Q: The target is nitrogen regulatory protein P-II from Alphaproteobacteria: MSISATQRVRIEILVDAPLVRLVVATAKEAGVTGYTLVRALGGEGAGGAWREDRVTGAADTKMIFLSVTTTEVADQLVEAFTPLLDSHRLIVWRSMVEVIRSEKF

The starting antibody Fv, numbered sequentially along each chain: VH: EVQLVESGGGLVQPGGSLRLSCAASGFDLGDYIMHWVRQAPGKGLEWVASIIVGTGSAYYADSVKGRFTISADTSKNTAYLQMNSLRAEDTAVYYCARLPLYYPSNPGKTREYWGQGTLVTVSS VL: DIQMTQSPSSLSASVGDRVTITCRASQDIGNRLAWYQQKPGKAPKLLIYSASYLASGVPSRFSGSRSGTDFTLTISSLQPEDFATYYCQQFSSSEIGFTFGQGTKVEIK

Co-folded model of the target and the binder:
């Protein structure tokens, strides 16, 4: 018996830790039912390098908000953050994925 | 359940200062963007300021930049508007509000919330 | 910076009339526009969000549409409880702010 597989959208948002509360609250309003927060250890971008072990408090720590959801919910979530993209160092990306046991998504 | 209650309005002379408070209940301010919106007597709504409470990032209308400061204290679940160098044209009812960024086709439980407003009168 | 120009500033109409209110943005805001209704002495109430979606509990006689930077609120058959002032509000970017139009007062003849 084959395992059921269905396409969904994997959405990820790299964000400064103090903003993650707004991201989670907004995601719930958009219909996200499950998510995971992942701590970022460090990185480099146009604004320079950063590392978790050099930061002075939560404001400099970055998180990734990760969710696998329907296309409709993912589109709504991207739309919800559009007003914040210019000034809040949000990086949003998404990819199509197959999920196993699709009834959970 | 969700409630926003403004206070601190009153009569003040031009050039004076006043601090408005917006006490929130039924939700945690730290999760949201909060707004101040004012309405002069007989006039329309005018956005004044917004704050992303978690980060402290604040935004102001051009008419109030440099004179007003929006802030929040999550331990008291209260937002504030410090108004300095007040002018007669600042006379208005001031509302605090929690407004949605986007309300998708799955409407559910997202709503706008407004306080009752507090009157600020700037007059000699 | 961004201007939201509403028209008309006021109108009078009879119960049953079709009423149309327009709002023009001074730059592209996508569909990030809301319509609010405000009655005297009350806080504003959300009617339409994201240009065209009806808020929960709002009668289906209300509808919204977008053509470029022009937005329209329509009341298909005006009822006595619909006389109020209506505002559009944009939220395309936090740096631009959360600007309201100047309002349209709807009066029943």
């Amino acid at each position: 018996m084959s395992i059921s597989a269905t396409q969904r959208v994997r959405i990820e948002i790299l964000v400064d830790a103090p903003l993650v509360r707004l991201v989670v609250a907004t995601a719930k309003e958009a219909g996200v039912t499950g998510y995971t927060l992942v701590r970022a250890l460090g990185g480099e971008g146009a604004g320079g390098a950063w590392r978790e072990d050099r930061v002075t408090g939560a404001a400099d720590t970055k998180m990734i908000f990760l969710s696998v959801t329907t296309t409709e919910v993912a589109d709504q979530l991207v739309e919800a953050f559009t007003p914040l993209l210019d000034s809040h160092r949000l990086i949003v990306w998404r990819s199509m994925v197959e999920v196993i046991r699709s009834e959970k998504f | 359940e969700v409630q926003l209650v403004e206070s601190g309005g009153g009569l003040v002379q031009p050039g004076g200062s006043l601090r408005l408070s917006c006490a929130a209940s039924g939700f945690d301010l730290g999760d949201y963007i909060m707004h101040w919106v004012r309405q002069a007597p007989g006039k329309g709504l005018e956005w004044v300021a917004s704050i992303i409470v978690g980060t402290g990032s604040a935004y102001y209308a051009d008419s109030v930049k440099g004179r007003f400061t929006i802030s929040a204290d999550t331990s008291k679940n209260t937002a504030y508007l410090q108004m300095n160098s007040l002018r007669a044209e600042d006379t208005a009812v001031y509302y605090c509000a929690r407004l949605p960024l986007y309300y998708p086709s799955n409407p559910g439980k997202t709503r706008e919330y407004w306080g009752q407003g507090t009157l600020v009168t700037v007059s000699s | 910076d961004i201007q939201m120009t509403q028209s008309p500033s006021s109108l009078s109409a009879s119960v049953g009339d079709r009423v149309t209110i327009t709002c023009r943005a001074s730059q592209d805001i996508g569909n990030r526009l809301a319509w609010y209704q405000q009655k005297p002495g009350k806080a504003p109430k959300l009617l339409i969000y994201s240009a065209s979606y009806l808020a929960s509990g709002v009668p289906s006689r209300f509808s919204g549409s977008r053509s470029g930077t022009d937005f329209t609120l329509t009341i298909s058959s005006l009822q006595p409880e619909d006389f109020a002032t209506y505002y559009c509000q944009q939220f395309s970017s936090s740096e631009i702010g959360f600007t309201f139009g100047q309002g349209t007062k709807v009066e029943i003849k």

A: All structures and binding effects here are computational predictions, not experimental measurements.

Q: Does heavy-chain Y59S give the target a stronger partner than the starting design?

A: No, a predicted equivalent, so the start remains the reference. In CDR-H2, Y59 hydrogen-bonds to target loop residues S87 and H88 and rests against H88. The shorter serine keeps no lasting contact, and light-chain E95 leaves target S87. These contacts seem dispensable.

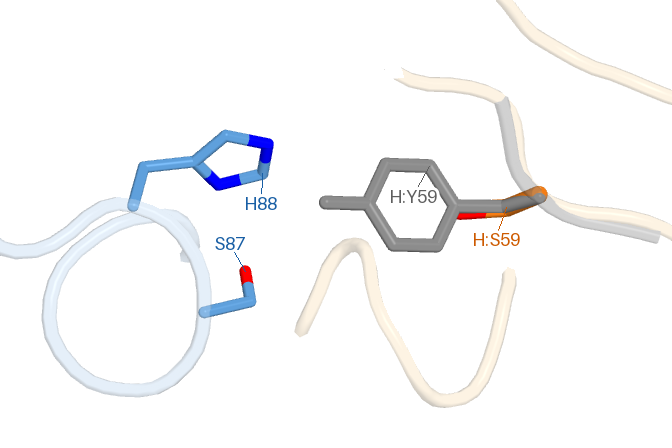
Heavy-chain Y59S near target S87 and H88, with the old side chain gray, the new one orange and target residues blue. The close-ups each come from a single predicted structure, whose polar contacts are dashed; only those that persist from model to model count as bonds in the text.

Q: Does heavy-chain D31E with light-chain R32L, S92A and S93Y reduce affinity?

A: Yes, predicted affinity falls sharply, and the variant cannot be placed reliably. In the reference, heavy-chain D31 in CDR-H1 forms a salt bridge with target R21, and light-chain R32 in CDR-L1 forms one with target E79. The two CDR-L3 serines only graze the target. Leucine cannot replace arginine's charge, a plausible cost, though this trial isolates no substitution.

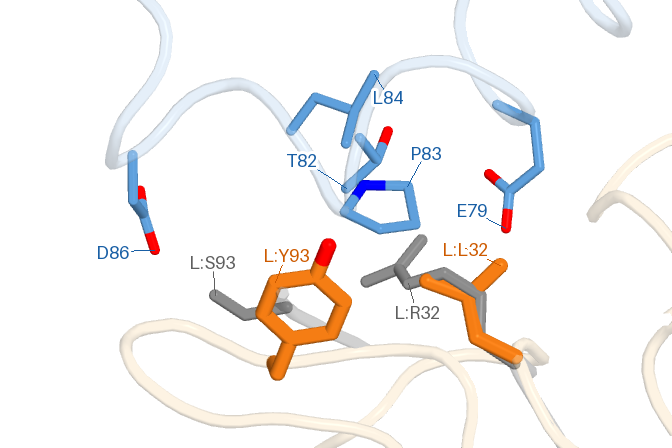
Light-chain R32L and S93Y, overlaid on the reference pose, near target E79, P83 and D86.

Q: I need a binder at least as good as the reference. Does heavy-chain L101N and P104Q with light-chain S93K and E95R clear that bar?

A: No, it is predicted to fall far short, with no dependable binding geometry. In the reference's CDR-H3, L101 brushes target T26, A80 and L84, while P104 lies near target E29, A30 and Q76. Light-chain E95 rests on target S87. Polar asparagine may suit the largely nonpolar surface by L101 poorly, but the other substitutions could also be responsible.

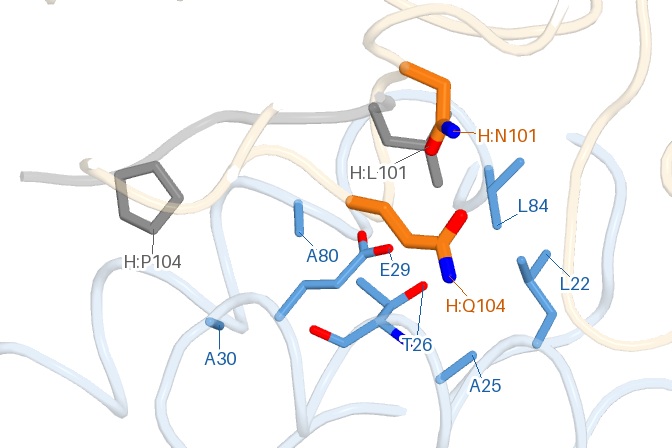
Heavy-chain P104Q and L101N, overlaid on the reference pose, near target T26, E29, A80 and L84.

Q: Does heavy-chain I52T and S57N with light-chain F91M and S93L make a stronger partner?

A: No, a much weaker one in the predictions, and its placement is uncertain. Heavy-chain I52 originally lies against target H88, and the other replaced residues touch the target only lightly. Threonine offers less nonpolar surface than isoleucine, which may contribute.

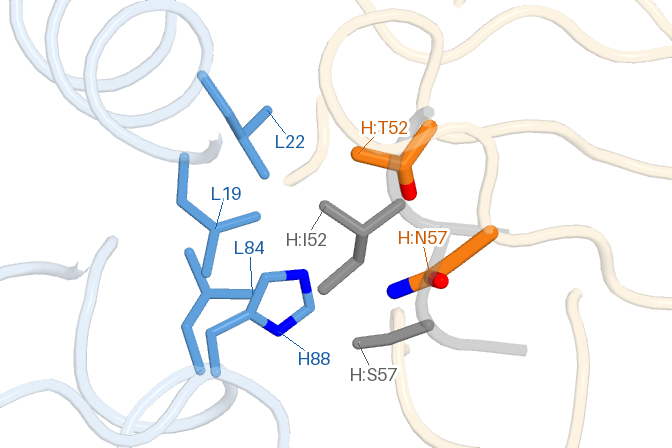
Heavy-chain I52T and S57N near target L19, L22, L84 and H88.

Q: Does heavy-chain Y59F, L101Y and Y102R with light-chain S93P reduce affinity?

A: Yes, computed affinity drops steeply, and no convincing complex emerges. Heavy-chain Y102 in CDR-H3 originally covers target Q76 and A80, and arginine trades that ring for a flexible, charged side chain. Proline also restricts the CDR-L3 backbone. Since heavy-chain Y59S is tolerated, losing that hydroxyl is a less likely cause.

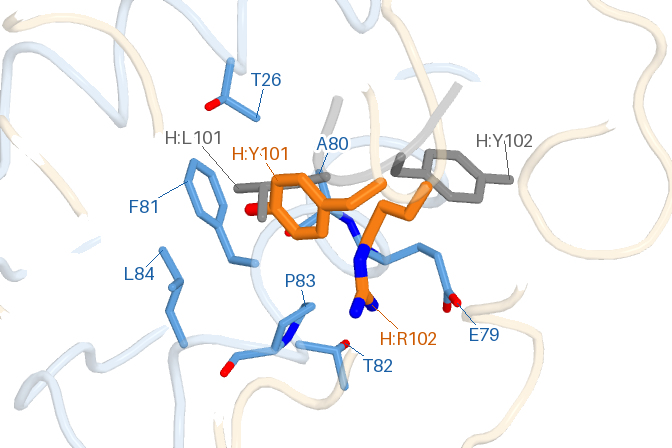
Heavy-chain Y102R and L101Y, overlaid on the reference pose, near target T26, E79, A80 and L84.

Q: Does light-chain S94K at least match the reference?

A: Yes, it is predicted to surpass it and becomes the reference. S94 in CDR-L3 makes a backbone-to-backbone hydrogen bond with target P83, which lysine merely skims. Elsewhere, heavy-chain S57 gains a hydrogen bond to target H88, heavy-chain N106 gains one to the target A30 backbone, and heavy-chain L101 settles against target F81. Light-chain R32 loses its packing on target T82 and P83, as does heavy-chain Y102 on target Q76. The benefit may come from a shifted overall fit.

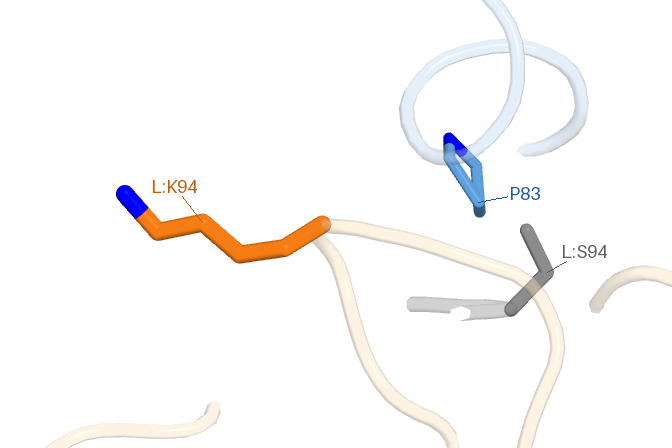
Light-chain S94K near target P83, with the earlier binder overlaid on the new pose.

Q: Does heavy-chain Y32L and L101V with light-chain E95Y make a stronger partner?

A: No, a far weaker one is predicted, without a trustworthy pose. In the reference, heavy-chain Y32 lies against target A25, and heavy-chain L101 meets target A80, F81 and L84. Shrinking both could leave gaps against these helices, although the bulkier light-chain residue near target P83 may also matter.

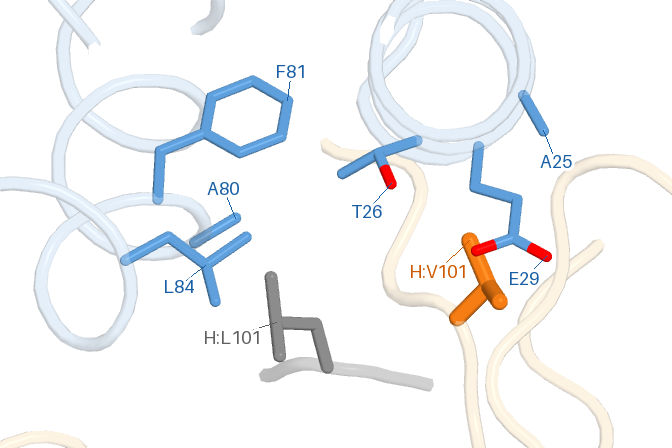
Heavy-chain L101V, overlaid on the reference pose, near target A80, F81 and L84.

Q: Does heavy-chain D31Y, T55D and P104S reduce affinity?

A: No, predicted affinity increases, and all three carry forward. Heavy-chain Y31 gives up the salt bridge to target R21 but lies across both R21 and A25. Heavy-chain D55 keeps threonine's contact with target L19, though not P18. Heavy-chain S104 exchanges proline's contact with target Q76 for packing on A30 and a hydrogen bond to the E29 backbone, while heavy-chain N106 loses its bond to target A30. Broader aromatic coverage and a new polar contact could both help, but their contributions cannot be separated.

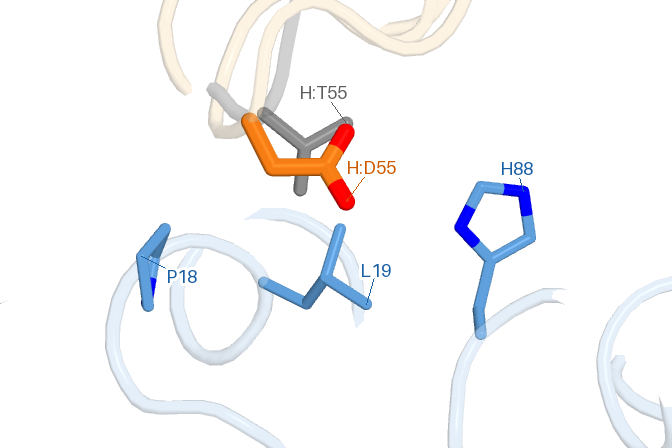
Heavy-chain T55D near target P18, L19 and H88.

Q: Is light-chain E95K at least as good as the reference?

A: Yes, it is predicted to match it, and the reference stays. Glutamate and lysine both just brush target P83, which may be why reversing this CDR-L3 charge matters little.

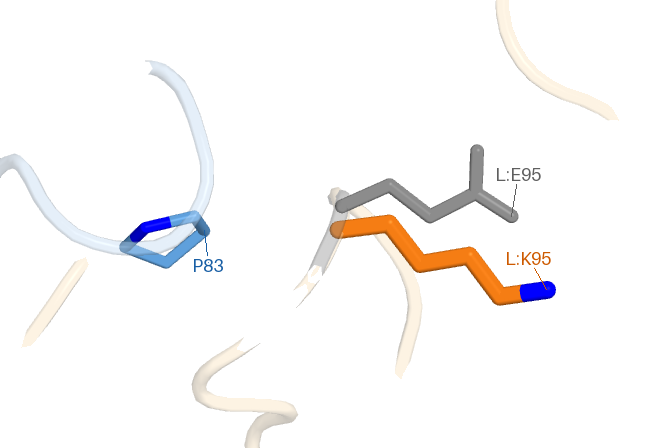
Light-chain E95K near target P83.

Q: Does heavy-chain Y31D, L101W and Y102N make a stronger partner?

A: No, a weaker one in the model. Heavy-chain D31 recovers the salt bridge to target R21 but loses A25. Heavy-chain W101 spreads over target T26, A80, P83 and L84 while losing leucine's contact with F81. Heavy-chain N102 keeps target A80 but not E79, and heavy-chain S105 loses a hydrogen bond to target Q76. The larger tryptophan footprint does not rescue this combination.

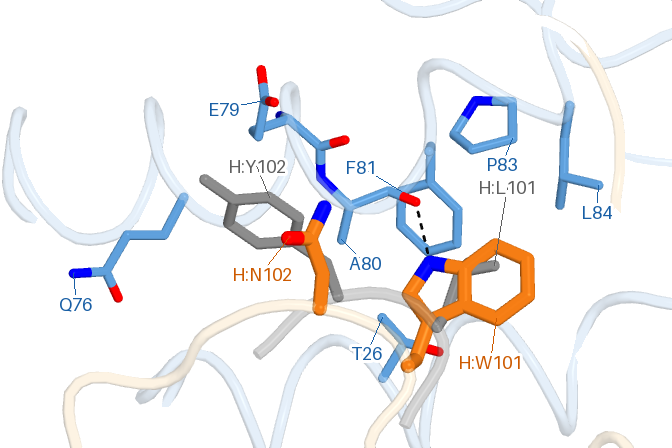
Heavy-chain L101W and Y102N near target T26, E79, A80, F81 and L84.

Q: Does heavy-chain S105L with light-chain S93Y and K94F reduce affinity?

A: Yes, predicted affinity decreases. Heavy-chain L105 keeps the backbone hydrogen bond to target Q76 and replaces the side-chain bond with packing. The light-chain rings find new contacts, Y93 with target D86 and F94 with target P83 and L84. However, heavy-chain L101 leaves target A80 and F81, and heavy-chain Y102 moves from target E79 toward T26 and E29. That displacement of CDR-H3 may outweigh the gains.

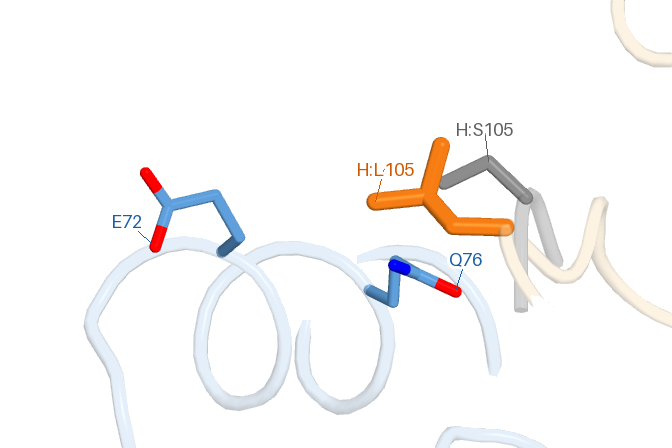
Heavy-chain S105L near target E72 and Q76.

Q: Does heavy-chain S105L alone at least match the reference?

A: Yes, the predictions put it about level, so the reference is unchanged. Leucine again packs against target Q76 and keeps the backbone bond, while heavy-chain R98 and N106 lose their polar links to target E29. The serine hydroxyl appears optional, and the previous trial's decline probably involves its light-chain substitutions.

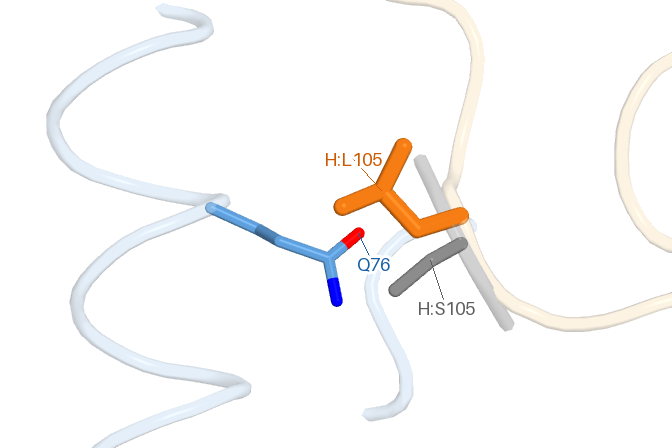
Heavy-chain S105L near target Q76.

Q: Does heavy-chain Y31Q, I33W and Y59E with light-chain S92F make a stronger partner?

A: No, a far weaker one is expected, and its position on the target is unresolved. Heavy-chain Q31 removes the ring covering target R21 and A25. Heavy-chain I33 sits against target L22, where tryptophan may be too bulky. The other two positions have little or no contact in the reference, but cannot be ruled out.

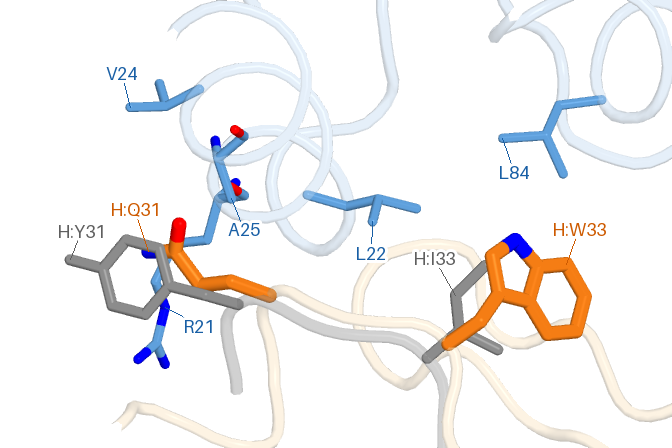
Heavy-chain Y31Q and I33W, overlaid on the reference pose, near target R21, L22 and A25.

Q: Does heavy-chain G54P and N106Q with light-chain S92G and I96Y reduce affinity?

A: Yes, modelled affinity falls greatly. Heavy-chain P54 gains contact with target L19, but heavy-chain Q106 loses asparagine's hydrogen bond to the target E29 backbone and its packing on A30. The light-chain replacements keep similar contacts around target P83 and L84. Heavy-chain D28, L101 and S105 also lose interactions with target R21, F81 and Q76, respectively. Such scattered losses suggest a disturbed fit, perhaps because exchanging glycine and proline for other residues, or introducing them, alters loop flexibility.

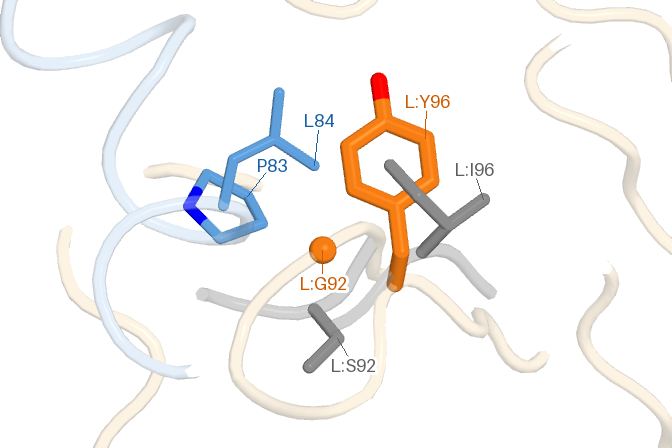
Light-chain I96Y and S92G near target P83 and L84.

Q: Does light-chain K94S at least match the reference?

A: No, it is predicted to fall short. Serine restores the backbone hydrogen bond with target P83, but heavy-chain L101 moves from target A80 and F81 to L22, and heavy-chain Y102 from target E79 to E29 and A30. This fits the idea that lysine helps indirectly, through the seating of CDR-H3.

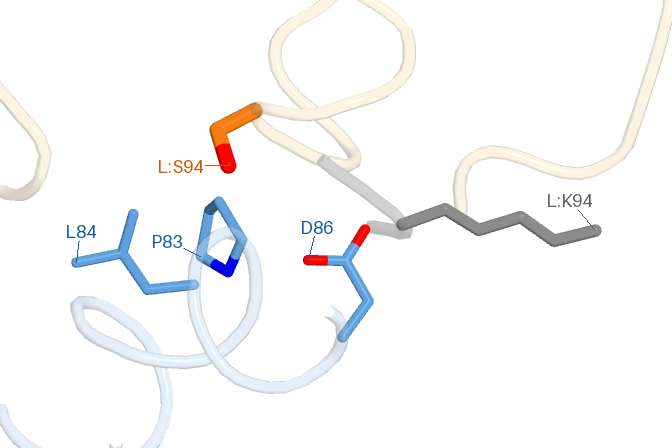
Light-chain K94S near target P83, L84 and D86, with the earlier binder overlaid on the new pose.

Q: Does heavy-chain Y31W, S105R and P107N with light-chain E95K make a stronger partner?

A: Yes, a stronger predicted partner, which becomes the reference. Heavy-chain W31 adds target V24 to tyrosine's R21 and A25 contacts. Heavy-chain R105 keeps the backbone bond to target Q76 and reaches E72 for a salt bridge. Heavy-chain I52 gains packing on target L19, L22 and L84, while heavy-chain D55 leaves target L19 and heavy-chain S104 and K109 lose contacts with target E29. Heavy-chain position 107 stays clear of the target, and light-chain E95K is neutral alone in the earlier trial. The larger ring and the charge pair are thus plausible contributors, though neither is isolated.

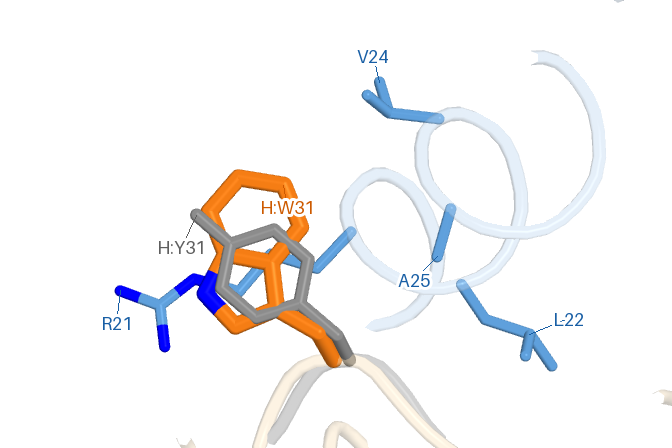
Heavy-chain Y31W near target R21, V24 and A25.

Q: Does light-chain I96M reduce affinity?

A: Yes, computed affinity decreases, so the reference stays. I96 in CDR-L3 sits against target L84, which methionine hardly reaches. Heavy-chain L101 picks up that contact, and heavy-chain S104 gains hydrogen bonds to target E29 and Q76, but S104 leaves target A30 and heavy-chain N106 loses its bond to target E29. Branched isoleucine may fit here better than flexible methionine.

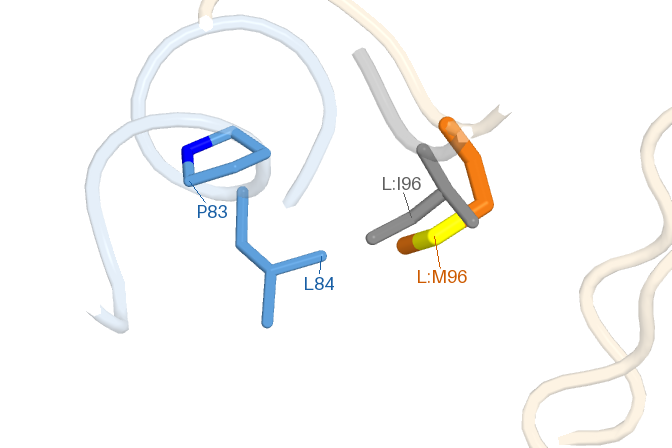
Light-chain I96M near target P83 and L84.

Q: Which design is best overall?

A: The one carrying heavy-chain D31W, T55D, P104S, S105R and P107N with light-chain S94K and E95K. It has a confidently modelled interface and is predicted to bind far better than the start.

Its sequence is: VH: EVQLVESGGGLVQPGGSLRLSCAASGFDLGWYIMHWVRQAPGKGLEWVASIIVGDGSAYYADSVKGRFTISADTSKNTAYLQMNSLRAEDTAVYYCARLPLYYSRNNGKTREYWGQGTLVTVSS VL: DIQMTQSPSSLSASVGDRVTITCRASQDIGNRLAWYQQKPGKAPKLLIYSASYLASGVPSRFSGSRSGTDFTLTISSLQPEDFATYYCQQFSSKKIGFTFGQGTKVEIK

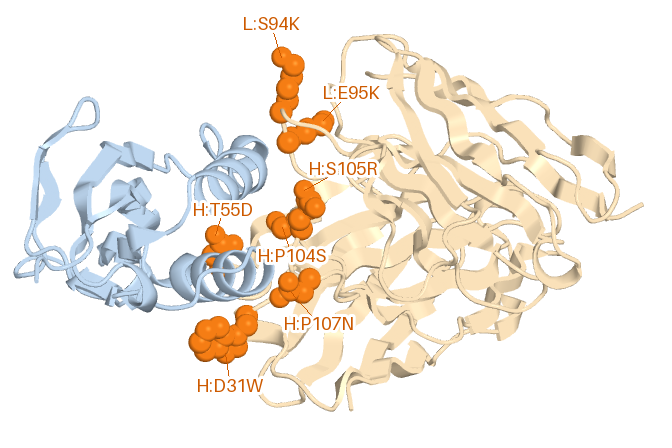
The final complex, with the target pale blue, the binder pale orange and side chains that differ from the start as orange spheres.

Q: What does this target want from a binder?

A: The predictions favor nonpolar coverage of its helices: a large aromatic at heavy-chain 31 over target R21, V24 and A25, heavy-chain Y32 on A25, heavy-chain I52 against L19, L22 and L84, and light-chain I96 on L84. In CDR-H3, they favor leucine at 101 against target A80 and F81, with tyrosine at 102 along Q76, E79 and A80.

Complementary charges surround this core. Heavy-chain D28, R98 and R105 pair with target R21, E29 and E72, respectively, and light-chain R32 with target E79. Short polar side chains supply hydrogen bonds, heavy-chain D55 and S57 to target H88 and heavy-chain N106 to the target E29 backbone. Much of this picture rests on modelled contacts and grouped substitutions.

Single substitutions support lysine over serine at light-chain 94 and isoleucine over methionine at light-chain 96, while heavy-chain 59 and 105 and light-chain 95 show some tolerance. The predictions argue against changing several core residues at once, or gaining peripheral contacts while pulling heavy-chain L101 off target A80 and F81.